Minibinder designs against a Bacteroidota response regulator transcription factor

Target, a response regulator transcription factor (possibly a single domain): MTKKLLICDDDINIIEMLEIVLDDTPIEIITETDSKKVFDLIKERTPNLVLLDLWMPVVSGDQVLRQIRESEQIGDLPVLIMSAAQDGKEVAMRSGADGYIAKPFDIDELIAKVEELIGMN

Starting minibinder: HLSPDEAQEKRQTNEFIAAAEPIAAAVEAGPESPDGKKKKRIFKRIMRQMFKNVIRDGKEDSELFKRGRKLFIDLVGEDEFNRQIASVREELAQ

Modelled complex:
């Protein structure tokens, strides 16, 4: 079965770069710029990993992560947080993230974390 | 003075350069290795996307485009840059 990665980031440039970096992998990529839609999209598309930006308008990435963790059905879904925020790693870990990547990101680290968390290693 | 919207746009468009510069350095460290070849391919694609966005938006006079051009040419040469730009223009015309 093809592994699916859901990327949510309100910066289209980040989404475009991530698609390029991950294109050589067999991962199916689903993208969303609107954090309010992420929870419903997870239920509809059943991704194996969510890559989630921390600072997004209206609903922040840590709020989306809390919704996921509070769900009986998807509470164990792996979540990788990506952020430029100074305290982004601390917030990600405190919120129950499975991993963290700083922006600007190292592509080797990104690919390795995604492959680990999505279950390809 | 940059407005908050202009400052955010400048930060966001610089994300391509911020990603591409470390990749270019890794390519220079081992250009003929399997890793170096893979990273050169990724570099070209990241930069092509940036050039496409800039050209689509009519901003070829921008400092971002000039910096990207120099970074690209320094790593892969002017002939390849010209080919990529021609390819971008052909794609946008469709």

All structures and binding effects described here were predicted by computation, and none was measured.

1. With F16Y+R45W, the design was expected to be a much weaker binder than the start, which remained the baseline. Binder F16, on helix 1, had rested against target N13 and M17. Binder R45, on helix 2, had lain along target I20 and D23, forming a salt bridge with the aspartate. Tryptophan cannot supply that charge, but the design could not be placed reliably on the target, and this pair alone did not show which change was responsible.

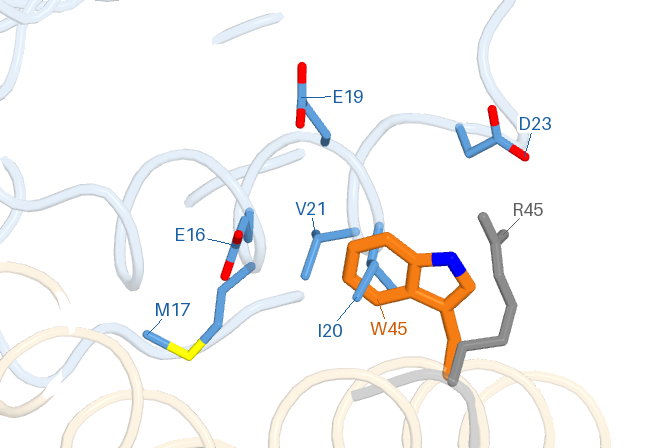
R45W is overlaid on the earlier pose near target I20 and D23, with the old side chain gray, the new one orange and target residues blue. Throughout, dashed lines are the polar contacts of just the one model drawn; the description keeps to bonds found in a majority of the models.

2. F16Q left predicted binding about the same and was not kept. The glutamine stayed against target N13 and hydrogen-bonded to it, but gave up the ring's contact with target M17. Contacts from binder E15 to target I14 and binder I42 to target I107 also disappeared. The polar gain may have offset these losses.

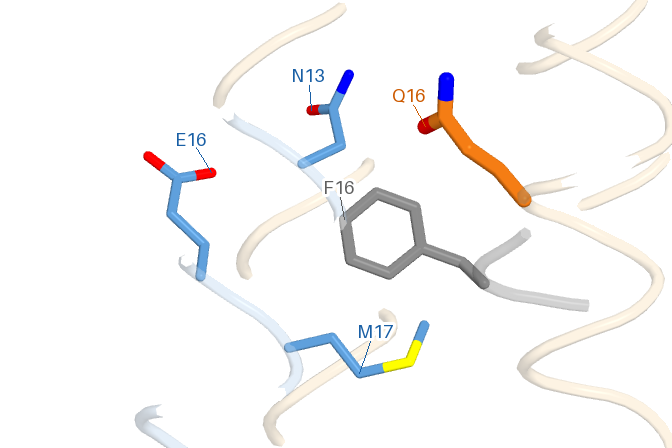
F16Q is shown with target N13, E16 and M17.

3. F16S was expected to make a much weaker binder and was discarded. Like glutamine, serine hydrogen-bonded to target N13 and lost M17, and the same contacts with target I14 and I107 went missing. Binder R45 also packed less against target D23, while binder E15 gained a salt bridge to target K103 and binder P22 met target P104. These contacts did not explain why serine fared so much worse than glutamine.

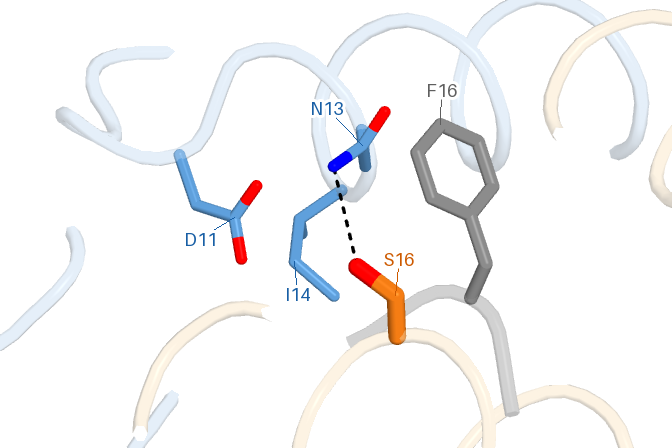
F16S is shown near target D11, N13 and I14, with the old binder superimposed on the new pose.

4. E15L also gave a design expected to be a much weaker binder, so the baseline stood. Binder E15, on helix 1, had leaned on target I14. Leucine might seem a natural partner for isoleucine, but no dependable pose emerged, leaving the cause of the decline unclear.

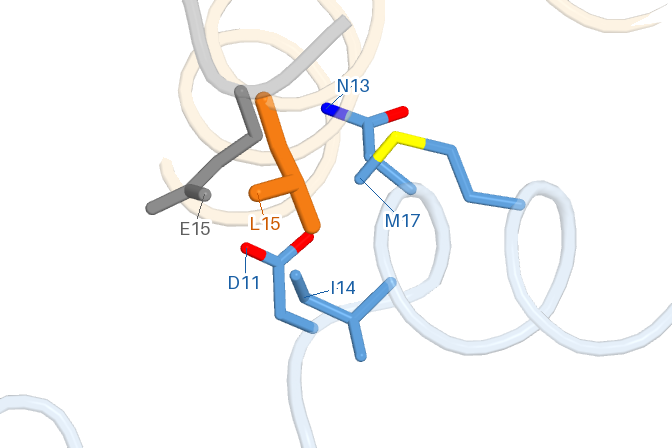
E15L is overlaid on the earlier pose beside target D11, N13, I14 and M17.

5. The Q12V+D35H design was expected to be a weaker binder and was dropped. On helix 1, binder Q12 had contacted target D11, whereas the shorter valine only grazed target N13. On helix 2, histidine removed the negative charge that binder D35 had held near target D108, but found no lasting partner. Binder K38 newly touched target D24. Losing the glutamine may have outweighed any relief from repulsion, though neither change was tested alone.

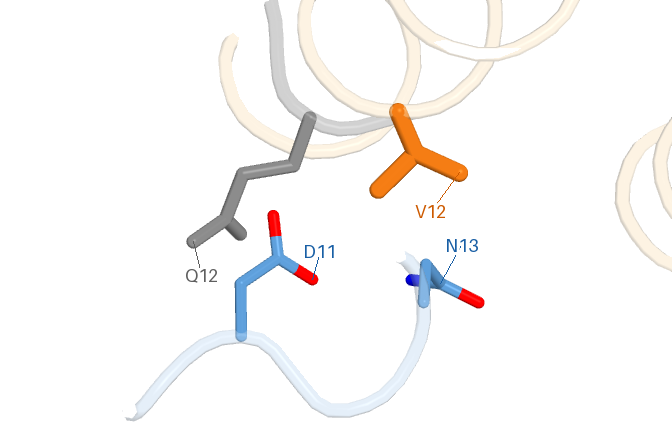
Q12V is shown with target D11 and N13.

6. F16Y on its own made little difference to predicted binding and was not adopted. Tyrosine preserved the ring's contacts with target N13 and M17 and added a hydrogen bond to N13. Its tolerance here pointed to R45W as the likely source of the damage in design 1.

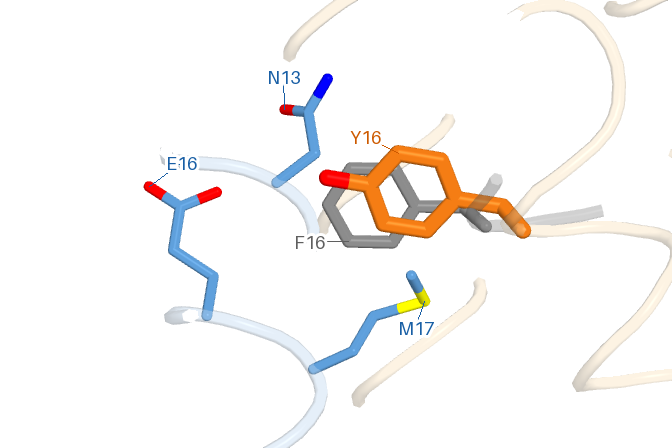
F16Y appears beside target N13, E16 and M17.

7. With R45L, a much weaker binder was expected, and arginine stayed. Leucine still reached target I20, but the salt bridge to target D23 was gone, and the binder shifted so that the leucine also met target E16 and M17. Arginine probably helped fix the pose by pairing its charged tip with the aspartate while its aliphatic stem covered the isoleucine.

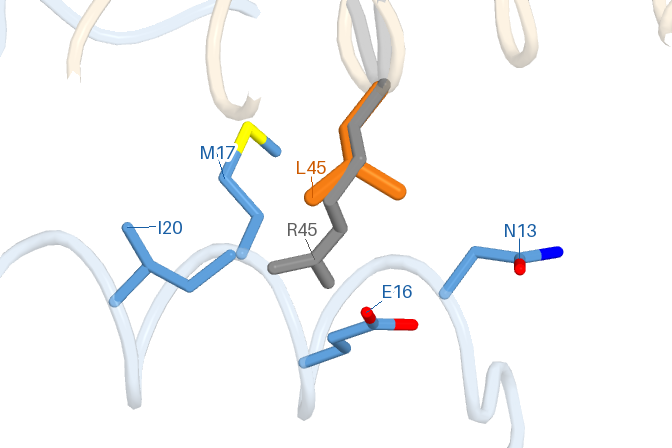
R45L is shown with target N13, E16, M17 and I20, with the old binder superimposed on the new pose.

8. A18L+R45M was expected to yield a weaker binder and was set aside. Binder A18, on helix 1, had fitted against target P104, but the larger leucine held no stable contact. Methionine at binder position 45 still lay along target I20 and D23, without the salt bridge, and binder Q12 lost target D11. The result was consistent with a need for arginine's charge, although either change could have contributed.

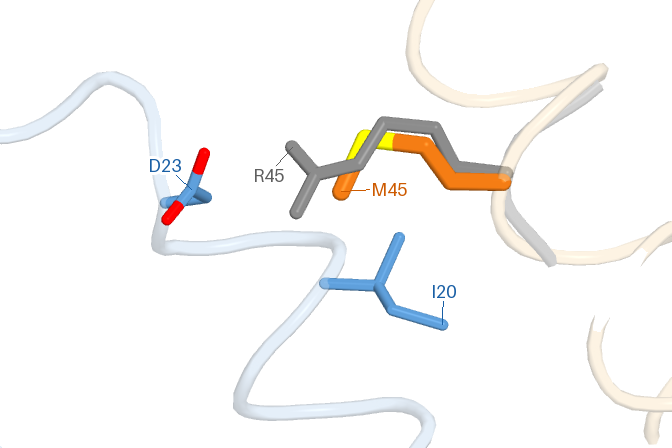
R45M is shown with target I20 and D23.

9. After R41K, the design was expected to bind about as well as the baseline, which was retained. Binder R41, on helix 2, had formed a salt bridge with target D24, which the lysine only brushed. That particular bridge therefore seemed to contribute little.

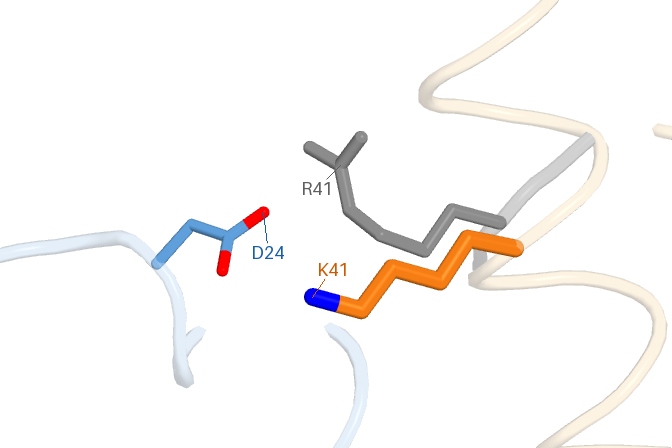
R41K appears next to target D24.

10. F16A was expected to make a much stronger binder, and this design became the baseline. Alanine kept the contact with target N13 but largely withdrew from M17. Binder E15 traded its contact with target I14 for a salt bridge to target K103, while binder I42 and R45 lost packing against target I107 and D23, respectively. The serine design had shown these same shifts with the opposite outcome, so neither the new bridge nor small size explained the gain. Alanine's greater preference for helices may have helped set the two apart.

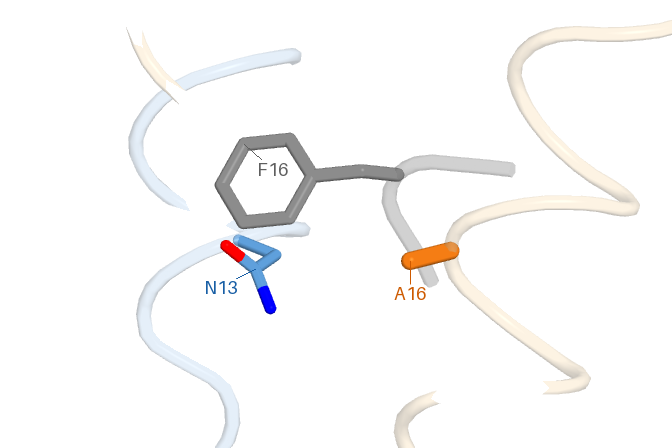
F16A is shown beside target N13, with the old binder superimposed on the new pose.

11. Adding N53R gave a design expected to be a much weaker binder, and it was not kept. Binder N53, on helix 2, had hydrogen-bonded to target E16. Arginine made a salt bridge there, touched target I12 and N13, and hydrogen-bonded to N13. However, binder Q49 lost its contact with target E16, and the bridge from binder E15 to target K103 broke. The local gains apparently did not cover the losses elsewhere.

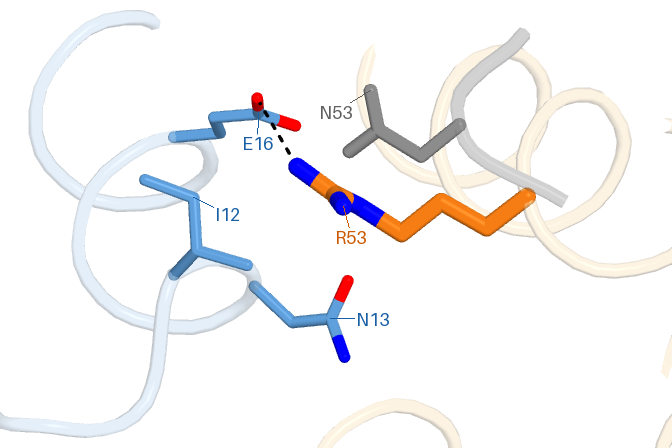
N53R is shown with target I12, N13 and E16.

12. Q8N+I46L was expected to produce a much weaker binder, leaving the baseline unchanged. Binder Q8, on helix 1, had just reached target D10, and the shorter asparagine had no regular partner. On helix 2, leucine contacted target M17 and I20 as binder I46 had. Although binder K38 gained target D24, binder E15, A16 and A19 lost their contacts with target K103, N13 and M17, respectively. The pair seemed to loosen helix 1, but the blame could not be assigned to either change.

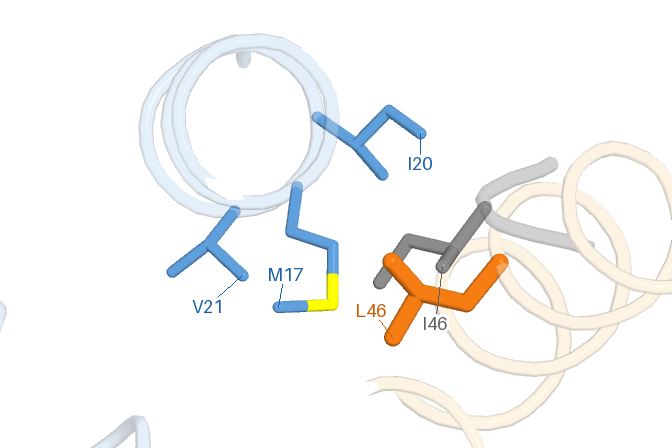
I46L appears with target M17, I20 and V21.

13. With Q8R+Q49R, the design was expected to be a stronger binder, and both changes joined F16A in the baseline. Binder R49, on helix 2, kept the glutamine's contact with target E16 and added a salt bridge to it. Binder R8 only skimmed target D10, as glutamine had, and binder A16 eased away from target N13. The new charge pair was a plausible source of the gain, although the two arginines were not tested separately.

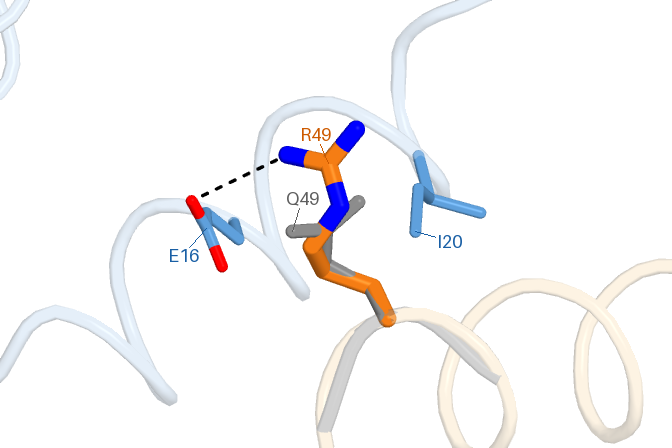
Q49R is shown with target E16 and I20.

14. N53R, repeated on this baseline, left expected binding about level and was not carried forward. Arginine again replaced the hydrogen bond to target E16 with a salt bridge, touched target I12 and hydrogen-bonded to target N13. This time binder R49 moved its salt bridge from target E16 to E19 and met target I20, while binder A16 regained target N13. Binder positions 49 and 53 may have competed for one glutamate, at less cost once R49 could pair with another.

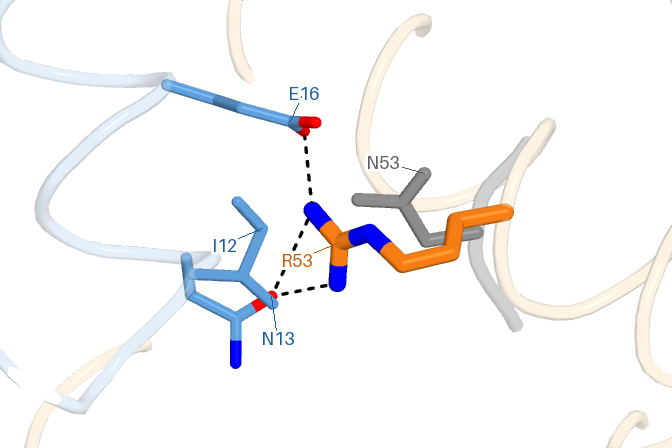
N53R appears beside target I12, N13 and E16.

15. A16F+P22K was expected to give a stronger binder and became the baseline. The restored phenylalanine settled against target N13, I14 and M17, which alanine had scarcely reached. Binder P22, on helix 1, had lacked a consistent partner, whereas lysine ran along the target loop at P104, F105 and D106 and hydrogen-bonded to the P104 backbone. Binder K38 gained a salt bridge to target D24, binder M50 and N53 engaged target N13, and binder E15 no longer sat near the like charge of target D11. Replacing proline may also have steadied the helix. Because the changes came together, they did not show that phenylalanine had become preferable to alanine.

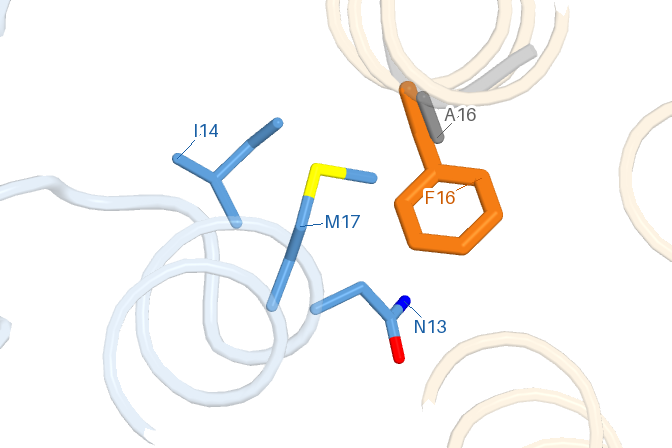
A16F is shown with target N13, I14 and M17.

16. E15D had little effect on predicted binding, so glutamate stayed. Aspartate maintained the salt bridge to target K103 and also lay against that residue. This suggested that either acidic side chain could serve, despite the difference in length.

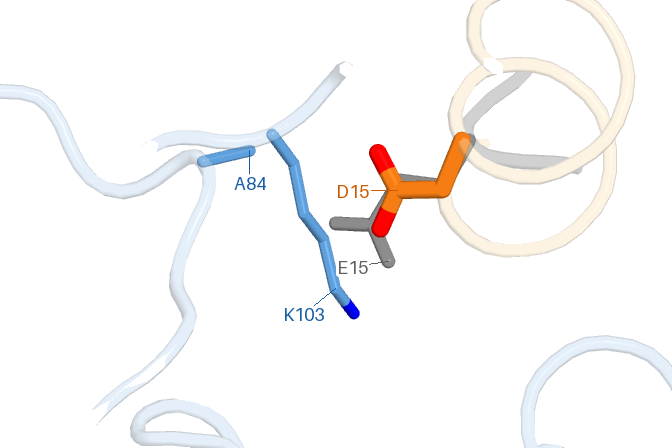
E15D appears with target A84 and K103.

17. The A7R design was expected to be neither a stronger nor a weaker binder, and the baseline held. Binder position 7, on helix 1, made no persistent target contact as either alanine or arginine, so the added charge presumably had nothing to act on.

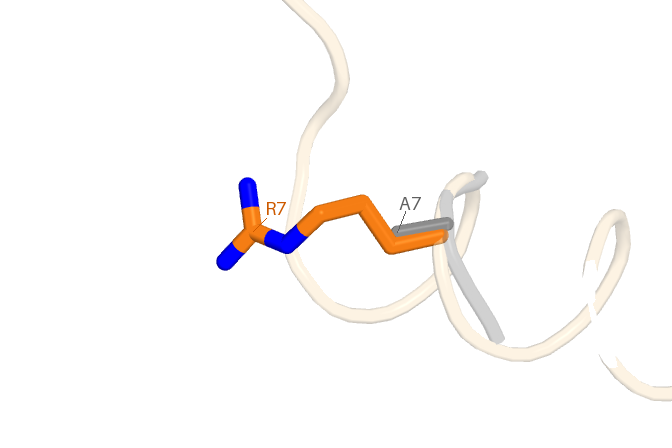
A7R is shown with no target residue near enough to draw.

The best design carried Q8R+P22K+Q49R, with position 16 back to phenylalanine, and was expected to be a much stronger binder than the start. Its interface was modelled with confidence.

Final sequence: HLSPDEAREKRQTNEFIAAAEKIAAAVEAGPESPDGKKKKRIFKRIMRRMFKNVIRDGKEDSELFKRGRKLFIDLVGEDEFNRQIASVREELAQ

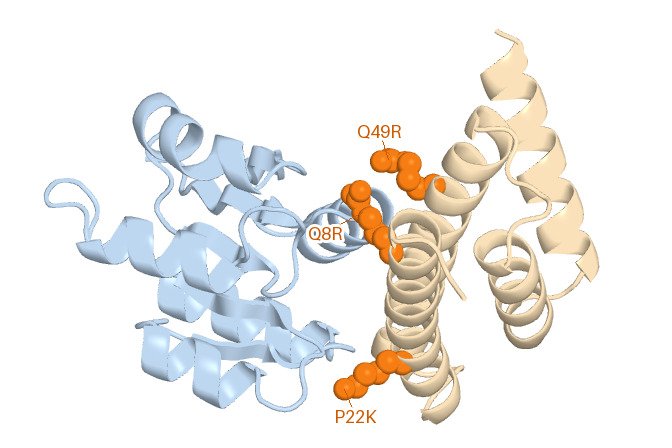
The whole final complex is shown with the target pale blue, the binder pale orange and the side chains that differ from the start as orange spheres.

Overall, the predictions favored two binder helices that covered the target's nonpolar patches and met its acidic residues with positive charges. Binder F16, A19 and I46 gathered around target M17, with I46 also covering target I20. Binder A18 sat against target P104, and binder I23 against target I107. Around them, binder R45 paired with target D23, R49 with target E16, K38 with target D24 and K39 with target D108. In the final model, binder R8 and R11 both formed salt bridges with target D10.

Among the binder positions tested, the predictions most clearly favored keeping arginine at 45 and an acidic residue at 15, opposite target K103. They also favored arginines at 8 and 49 as a pair, and lysine at 22 together with phenylalanine at 16. Position 16 followed no simple size rule, since alanine did very well in the starting background and tyrosine and glutamine were tolerated. The changes to avoid were serine at 16, leucine at 15, uncharged replacements at 45, and the pairs Q8N+I46L, Q12V+D35H and A18L+R45M. Extra positive charge was not enough by itself: arginine brought no predicted benefit at 7, where it lacked a partner, and was neutral or very harmful at 53, where it displaced existing contacts.